# A nanobody against a GreA/GreB C-terminal domain

A glutamine on one of the target's strands hydrogen-bonds to the backbone of two binder loops, CDR1 and CDR2. The target is a transcription elongation factor GreA/GreB C-terminal domain-containing protein from a Chloroflexota bacterium, and the binder is a nanobody. Nothing here has been made or tested; structures and binding effects alike are computed.

Target sequence: MTTIVCDRDTVKVGSRVRVLFSDGEEEYTIVGVEDADAVSRRISMESPLAVALLGHGAGEQVKVRAPGGLRAVTILDIASIY

Starting nanobody: QVQLVETGGGSVQAGDSLTLSCAASERIDNGVVLGWYRQVPGKEREPVAALFTTLDITNYADSVEGRFTISRDNAKNTMYLRMSSLKPEDTAVYYCAAYFLRPRRVVSRYWGQGTQVTVSS

Predicted complex (target, then binder):
């Protein structure tokens, strides 16, 4: 393969995103609402976490509204499923 | 490529204070997250303190909140963990960690070699 797909600059629907919370690293795939599946870590593009991450790049930090309040999260890595 | 070196570990009595230092070979003001972890033999390395530098937010493990403080001195390329009111349960190898944004837009984590802290009752 001689060409790199340039979809890794920012989080999009179809991104697999590794993130850092204060208590550990997590990995999620952002998908359409119909394709969400908590067991496989596929989160809906409309979920609070996905909404906070969409459009941001690696090294950026955002706050996410969660049941326990606002949580800080840092984007570590972005990959495309395709 | 980034080197982190912890110092300041040692043996102390319960109730004592100790400050750990972590010197970095790269500018730590470029770090996106700075942190301290600890490990007891036979257990997983666990987070102790983290500084999310862009948001300027610190977080601590419940077991150390109120007793430990993470800080940094960018001019010295050094981060610190001030530990007060030490307990025997704080006995562990302490590791500093730093997260840097690298070329190709990936954040990489770098570890120090660790420093032993032993707290006697």
């Amino acid at each position: 393969m001689t060409t790199i797909v340039c979809d890794r600059d920012t989080v999009k629907v179809g991104s697999r995103v590794r993130v850092l919370f204060s208590d550990g690293e997590e990995e999620y795939t952002i998908v359409g609402v119909e394709d969400a599946d908590a067991v496989s870590r596929r989160i809906s593009m409309e979920s609070p976490l996905a909404v906070a991450l969409l459009g941001h790049g690696a090294g950026e930090q955002v706050k996410v509204r969660a049941p326990g309040g606002l949580r800080a999260v840092t984007i570590l890595d972005i990959a495309s499923i395709y | 490529q980034v080197q982190l070196v912890e110092t300041g570990g040692g043996s102390v009595q319960a109730g004592d204070s100790l400050t750990l230092s972590c010197a970095a070979s790269e500018r730590i003001d470029n770090g996106v997250v700075l942190g301290w972890y600890r490990q007891v033999p036979g257990k997983e390395r666990e987070p102790v303190a983290a500084l999310f530098t862009t948001l300027d937010i610190t977080n601590y493990a419940d077991s150390v909140e109120g007793r430990f403080t993470i800080s940094r001195d960018n001019a010295k390329n050094t981060m610190y963990l001030r530990m007060s009111s030490l307990k025997p349960e704080d006995t562990a190898v302490y590791y500093c960690a730093a997260y840097f944004l690298r070329p190709r837009r990936v954040v990489s984590r770098y570890w120090g070699q660790g420093t032993q802290v032993t707290v006697s009752s």

Numbering runs sequentially along each chain, without an antibody scheme. Residues belong to the binder unless marked as the target's. Each candidate is compared with the working design, initially the starting nanobody, and only improvements are carried forward.

## CDR3 and its neighboring loops

Thr53 in CDR2 grazes target Gln61, and Leu101 in CDR3 rests against target Ala58. What is the verdict on Thr53 to Asp with Leu101 to Val?

Prediction: Unfavorable, with weaker binding. No reliable binding arrangement emerges, and neither substitution can be blamed alone.

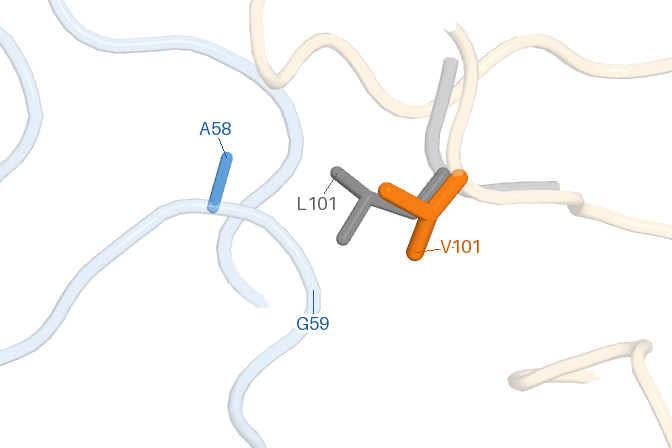
Leu101 to Val beside target Ala58 and Gly59, with the old side chain gray, the new one orange and target residues blue. The close-ups each come from a single predicted structure, whose polar contacts are dashed; the text follows the consensus of the predictions, so the two can differ.

In CDR3, Arg105 brushes target Asp9, Gly57, Ala58 and Leu76, while Arg109 forms a salt bridge with target Glu25. Would Arg105 to Glu with Arg109 to Tyr bind less well?

Prediction: Yes, far less well. The complex is uncertain, plausibly because both positive charges disappear near target carboxylates.

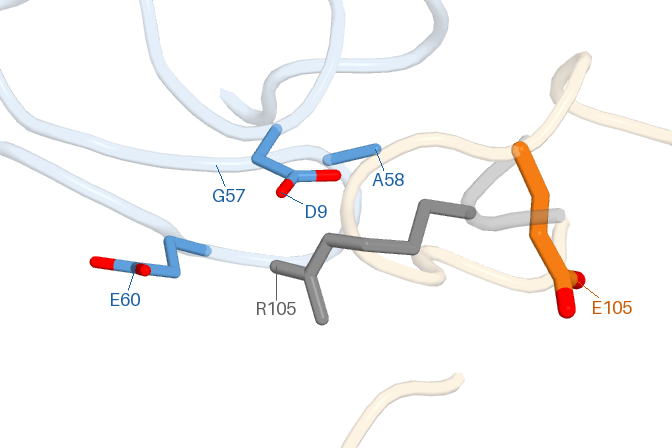
Arg105 to Glu, overlaid on the earlier pose, near target Asp9, Gly57, Ala58 and Glu60.

Val33 in CDR1 nestles against target Leu20 and Thr74. Would one anticipate weaker binding from Val33 to Asn?

Prediction: Yes, much weaker, with no dependable placement. In this working design, the amide apparently fails to make up for valine's nonpolar contact.

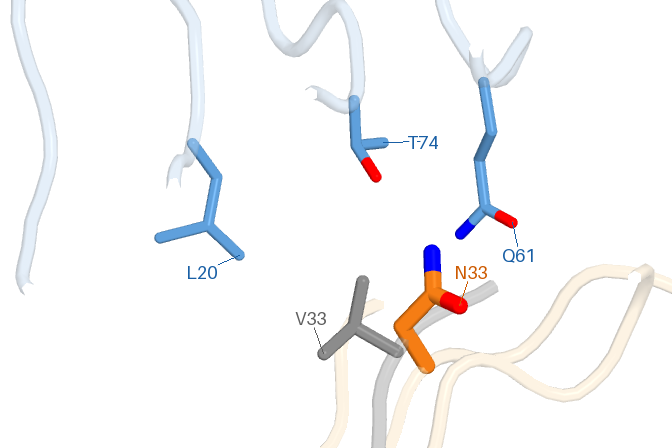
Val33 to Asn, overlaid on the earlier pose, near target Leu20, Gln61 and Thr74.

At that same contact, does Val33 to Glu make a better or worse binder?

Prediction: A far worse one, again without a settled pose. Burying a charge beside target Leu20 is probably costly.

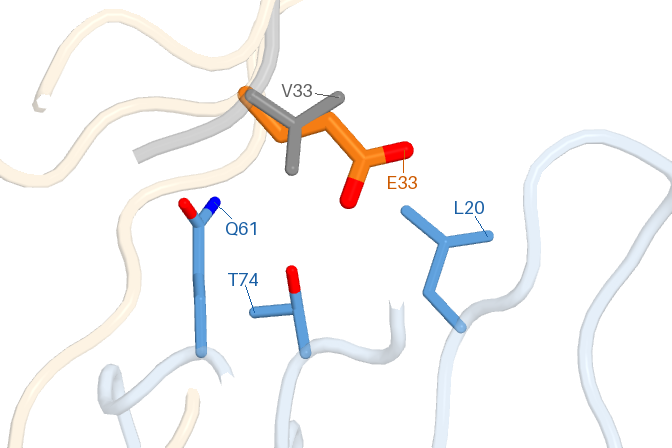
Val33 to Glu, overlaid on the earlier pose, near target Leu20, Gln61 and Thr74.

Leu55 in CDR2 touches target Gln61, Val62, Lys63 and Ala72, and its backbone hydrogen-bonds to that glutamine, which Thr53 skims. Does Thr53 to Ile with Leu55 to Phe strengthen or weaken the complex?

Prediction: It weakens it. Phe55 loses the hydrogen bond and target Ala72, although Val32 gains packing against target Gly59, Gln61 and Thr74. The ring may fit poorly, but Ile53 could contribute.

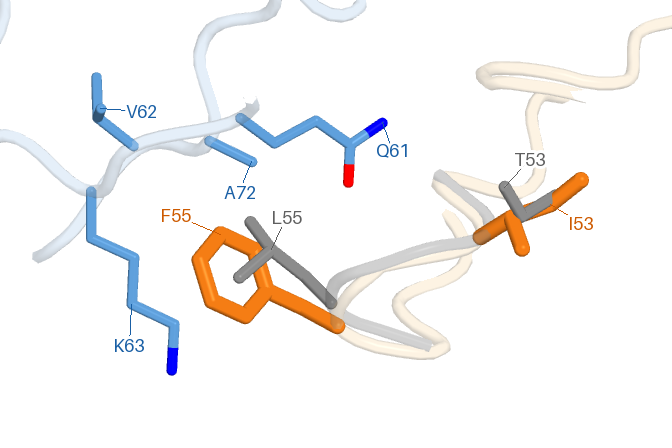
Leu55 to Phe and Thr53 to Ile near target Gln61, Val62, Lys63 and Ala72.

Val107 in CDR3 lies against target Leu76, their backbones hydrogen-bonded. What is the verdict on Val107 to Tyr?

Prediction: Strongly unfavorable, with no trustworthy pose. The bulky ring may keep the backbones apart.

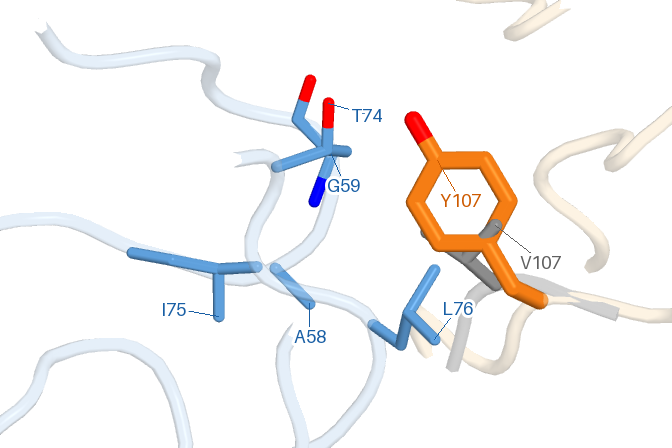
Val107 to Tyr near target Thr74, Ile75 and Leu76.

Neighboring Ser108 has no lasting target contact. Would Ser108 to Leu bind less well?

Prediction: No, about as well. Leucine finds no steady partner either, and serine stays.

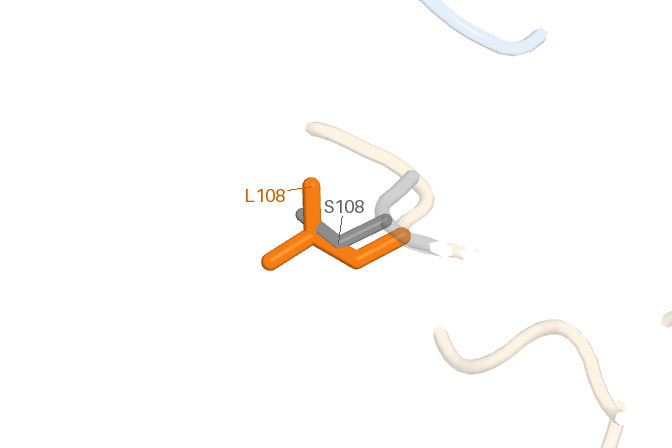
Ser108 to Leu, with no target residue close enough to draw.

## The CDR1 and CDR3 contacts

The backbone of Val32 in CDR1 hydrogen-bonds to target Gln61. Would one anticipate weaker binding from Val32 to Ile?

Prediction: No, comparable binding, so valine stays. Ile32 keeps the bond and reaches target Gly59. Tyr99 gains a hydrogen bond to target Glu25, and Arg105 engages target Gly57 and Ala58. Losing Leu101's contact and Val107's backbone bond may offset these gains.

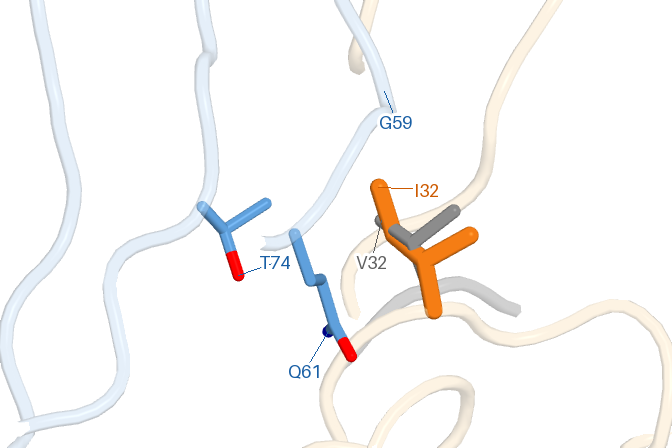
Val32 to Ile near target Gly59, Gln61 and Thr74.

Leu101 leans on target Ala58. Does Leu101 to Thr make a better or worse binder?

Prediction: A much worse one, with no convincing placement. A short, polar, beta-branched side chain probably cannot reproduce leucine's contact.

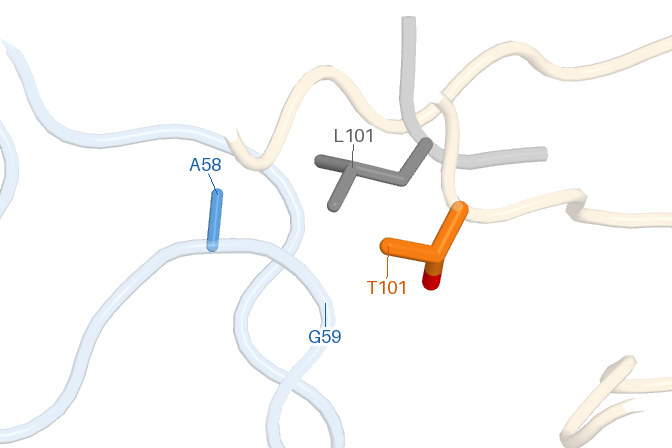
Leu101 to Thr near target Ala58 and Gly59.

Val33 sits against target Leu20 and Thr74. Does Val33 to Ala strengthen or weaken the complex?

Prediction: It weakens it and leaves the pose uncertain. Alanine is likely too small to span these residues.

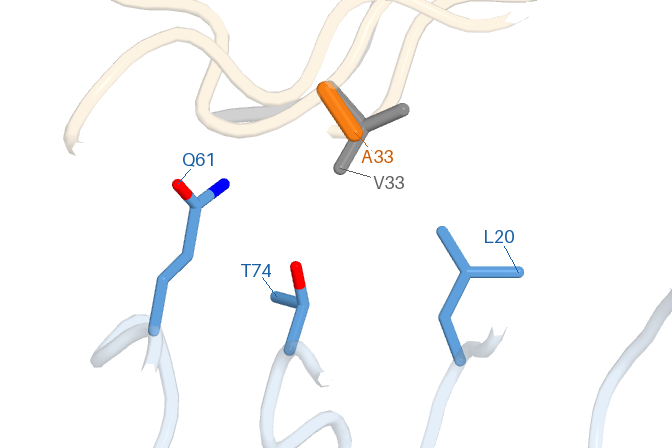
Val33 to Ala near target Leu20, Gln61 and Thr74.

Arg109 pairs with target Glu25. What is the verdict on Arg109 to Ile?

Prediction: Strongly unfavorable, with no reliable complex. Isoleucine cannot form the salt bridge, which suggests that this charge pair matters.

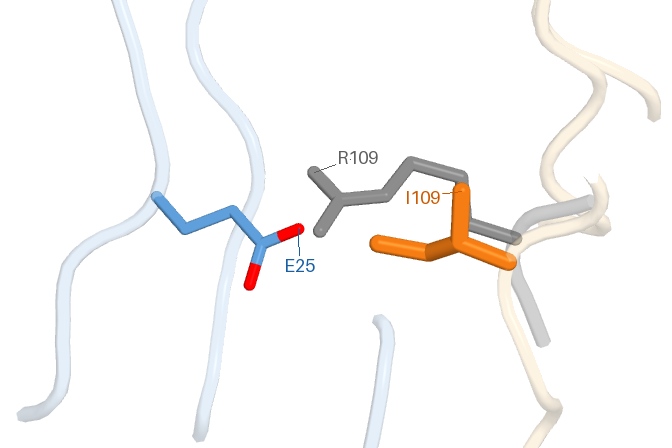
Arg109 to Ile, overlaid on the earlier pose, near target Glu25.

Gly31 in CDR1 makes no persistent target contact. Would Gly31 to Ala bind less well?

Prediction: No, far better, and Ala31 joins the working design. It has no steady partner either, so contacts do not explain the gain. Alanine may restrict the loop to a useful shape.

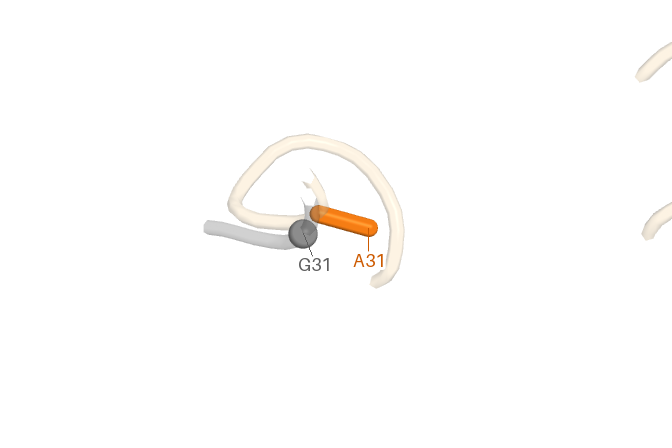
Gly31 to Ala, with no target residue close enough to draw.

## The rim of the interface

Ile57 in CDR2 now touches target Lys63 and Ala72, while Ser108 remains unengaged. Would one anticipate weaker binding from Ile57 to Glu with Ser108 to Glu?

Prediction: No, comparable binding, and neither is kept. Glu57 forms a salt bridge with target Lys63, Glu108 stays free, and Phe52 loses target Phe21. The charge pair may merely balance the lost packing.

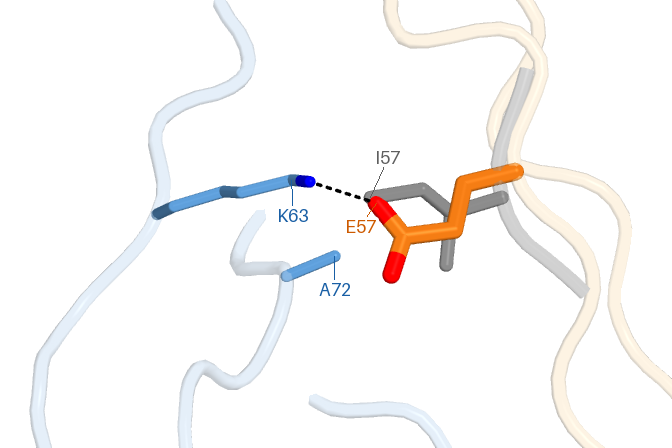
Ile57 to Glu near target Lys63 and Ala72.

Leu101 still meets target Ala58. Does Leu101 to Ile make a better or worse binder?

Prediction: A worse one. Ile101 shifts to target Gly59, and Val106 loses target Asp77. Since the two side chains are isomers, shape seems to matter beyond hydrophobicity.

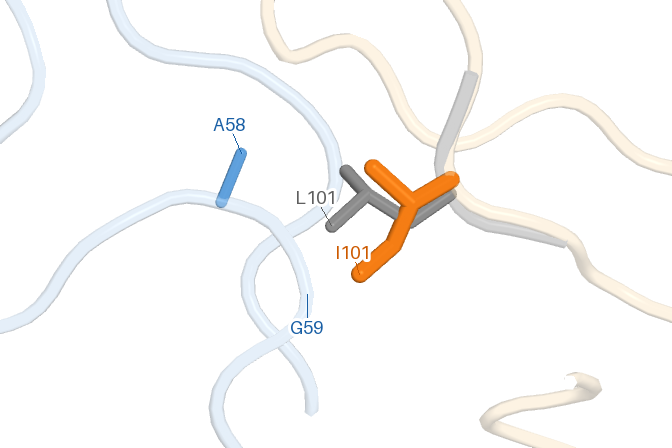
Leu101 to Ile near target Ala58 and Gly59.

Asp29 in CDR1 has no steady target partner, and Asn59 in CDR2 touches target Ser22. Does Asp29 to Glu with Asn59 to Arg strengthen or weaken the complex?

Prediction: It strengthens it, and both are kept. Glu29 remains unengaged, while Arg59 retains target Ser22 and hydrogen-bonds to the backbone of target Leu70. Arginine's reach is a plausible cause, though neither substitution is tried alone.

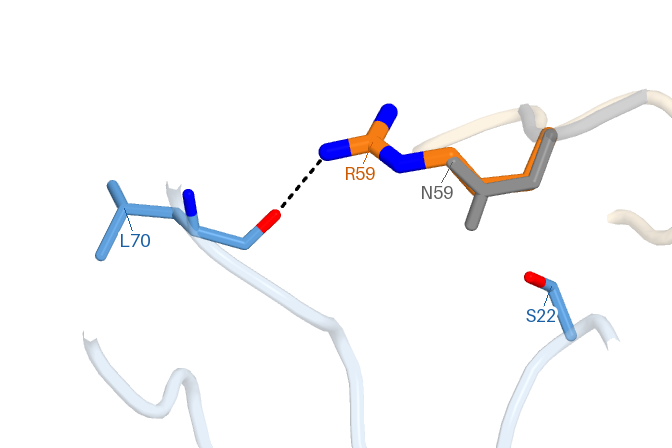
Asn59 to Arg near target Ser22 and Leu70.

Arg105 now lies against target Asp9 in a salt bridge, and Arg109 still pairs with target Glu25. What is the verdict on Arg105 to Phe with Arg109 to Val?

Prediction: Strongly unfavorable, with no settled pose. Neither salt bridge can form, though losing Arg109 alone might account for the result.

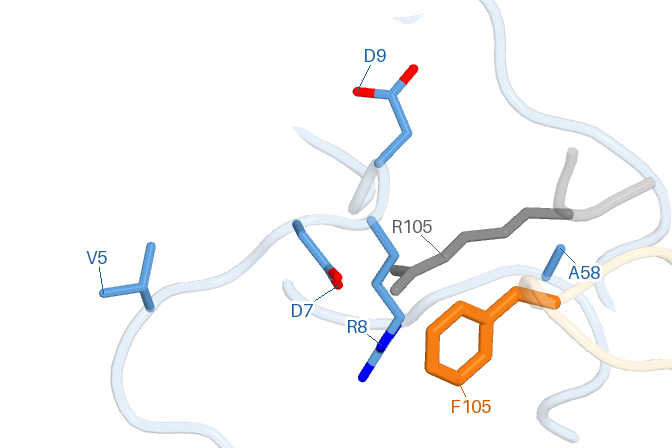
Arg105 to Phe near target Val5, Asp7, Arg8, Asp9 and Ala58.

## The center of the strand surface

Phe52 in CDR2 spans target Phe21, Ser22, Gln61, Ala72 and Thr74. Would Phe52 to Gly bind less well?

Prediction: Yes, far less well, with no dependable placement. Removing the ring probably hollows out the interface and may loosen the loop.

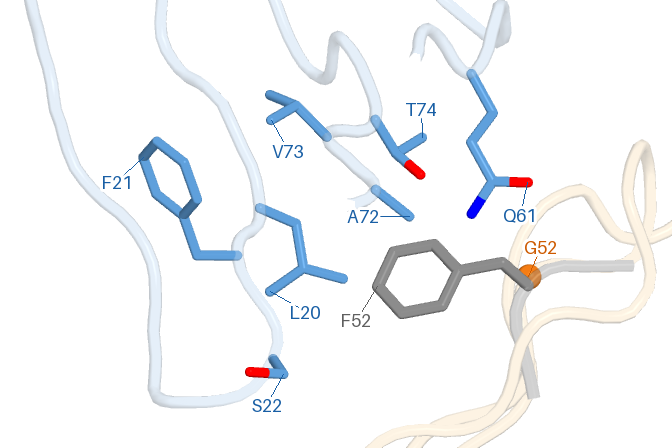
Phe52 to Gly near target Phe21, Ser22, Gln61, Ala72 and Thr74.

Val33 still contacts target Leu20 and Thr74. Would one anticipate weaker binding from Val33 to Asn in the present working design?

Prediction: No, better binding, and Asn33 is kept. It retains target Leu20 and hydrogen-bonds to target Gln61 and Thr74. Ala50, Phe52 and Ile57 gain contacts with target Ser22, Val73 and Lys63, respectively. The same substitution fares far worse in the starting nanobody, so Glu29, Ala31 or Arg59, alone or together, may position the amide to find partners.

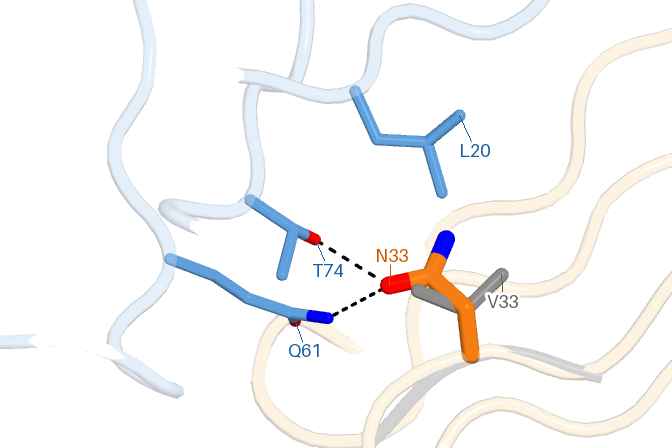
Val33 to Asn near target Leu20, Gln61 and Thr74.

## What the target wants

The best design carries Asp29 to Glu, Gly31 to Ala, Val33 to Asn and Asn59 to Arg. Its interface is confidently modelled, and it is predicted to bind far better than the start.

Final nanobody: QVQLVETGGGSVQAGDSLTLSCAASERIENAVNLGWYRQVPGKEREPVAALFTTLDITRYADSVEGRFTISRDNAKNTMYLRMSSLKPEDTAVYYCAAYFLRPRRVVSRYWGQGTQVTVSS

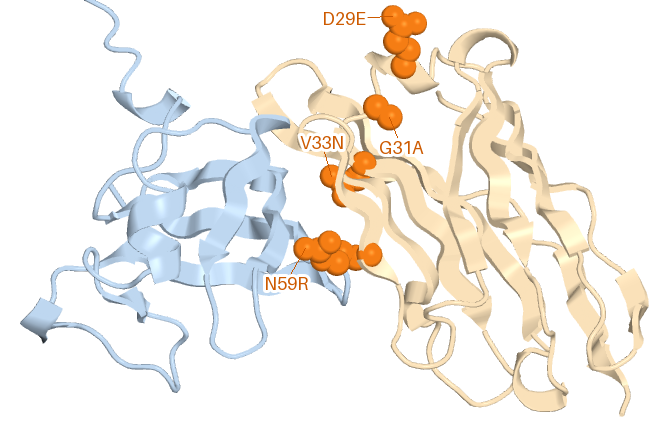
The final complex, with the target pale blue, the binder pale orange and side chains that differ from the start as orange spheres.

The predictions favor an aromatic Phe52 across the target's strands, with the backbones of Val32, Thr54 and Leu55 bonded to target Gln61. In CDR3 they favor leucine at 101 against target Ala58, compact valine at 107 beside target Leu76, and arginine at 109 facing target Glu25. Alanine is preferred to glycine at 31 despite making no steady contact. Leu55, Arg59 and Arg105 look useful, but their evidence comes from paired substitutions.

Position 33 depends on context: valine suits the starting nanobody, while asparagine is favored once the other retained substitutions are present. In the settings tried, the predictions argue against alanine or glutamate at 33, stripping the ring from 52, beta-branching at 101, a bulky ring at 107 and losing the positive charge at 109.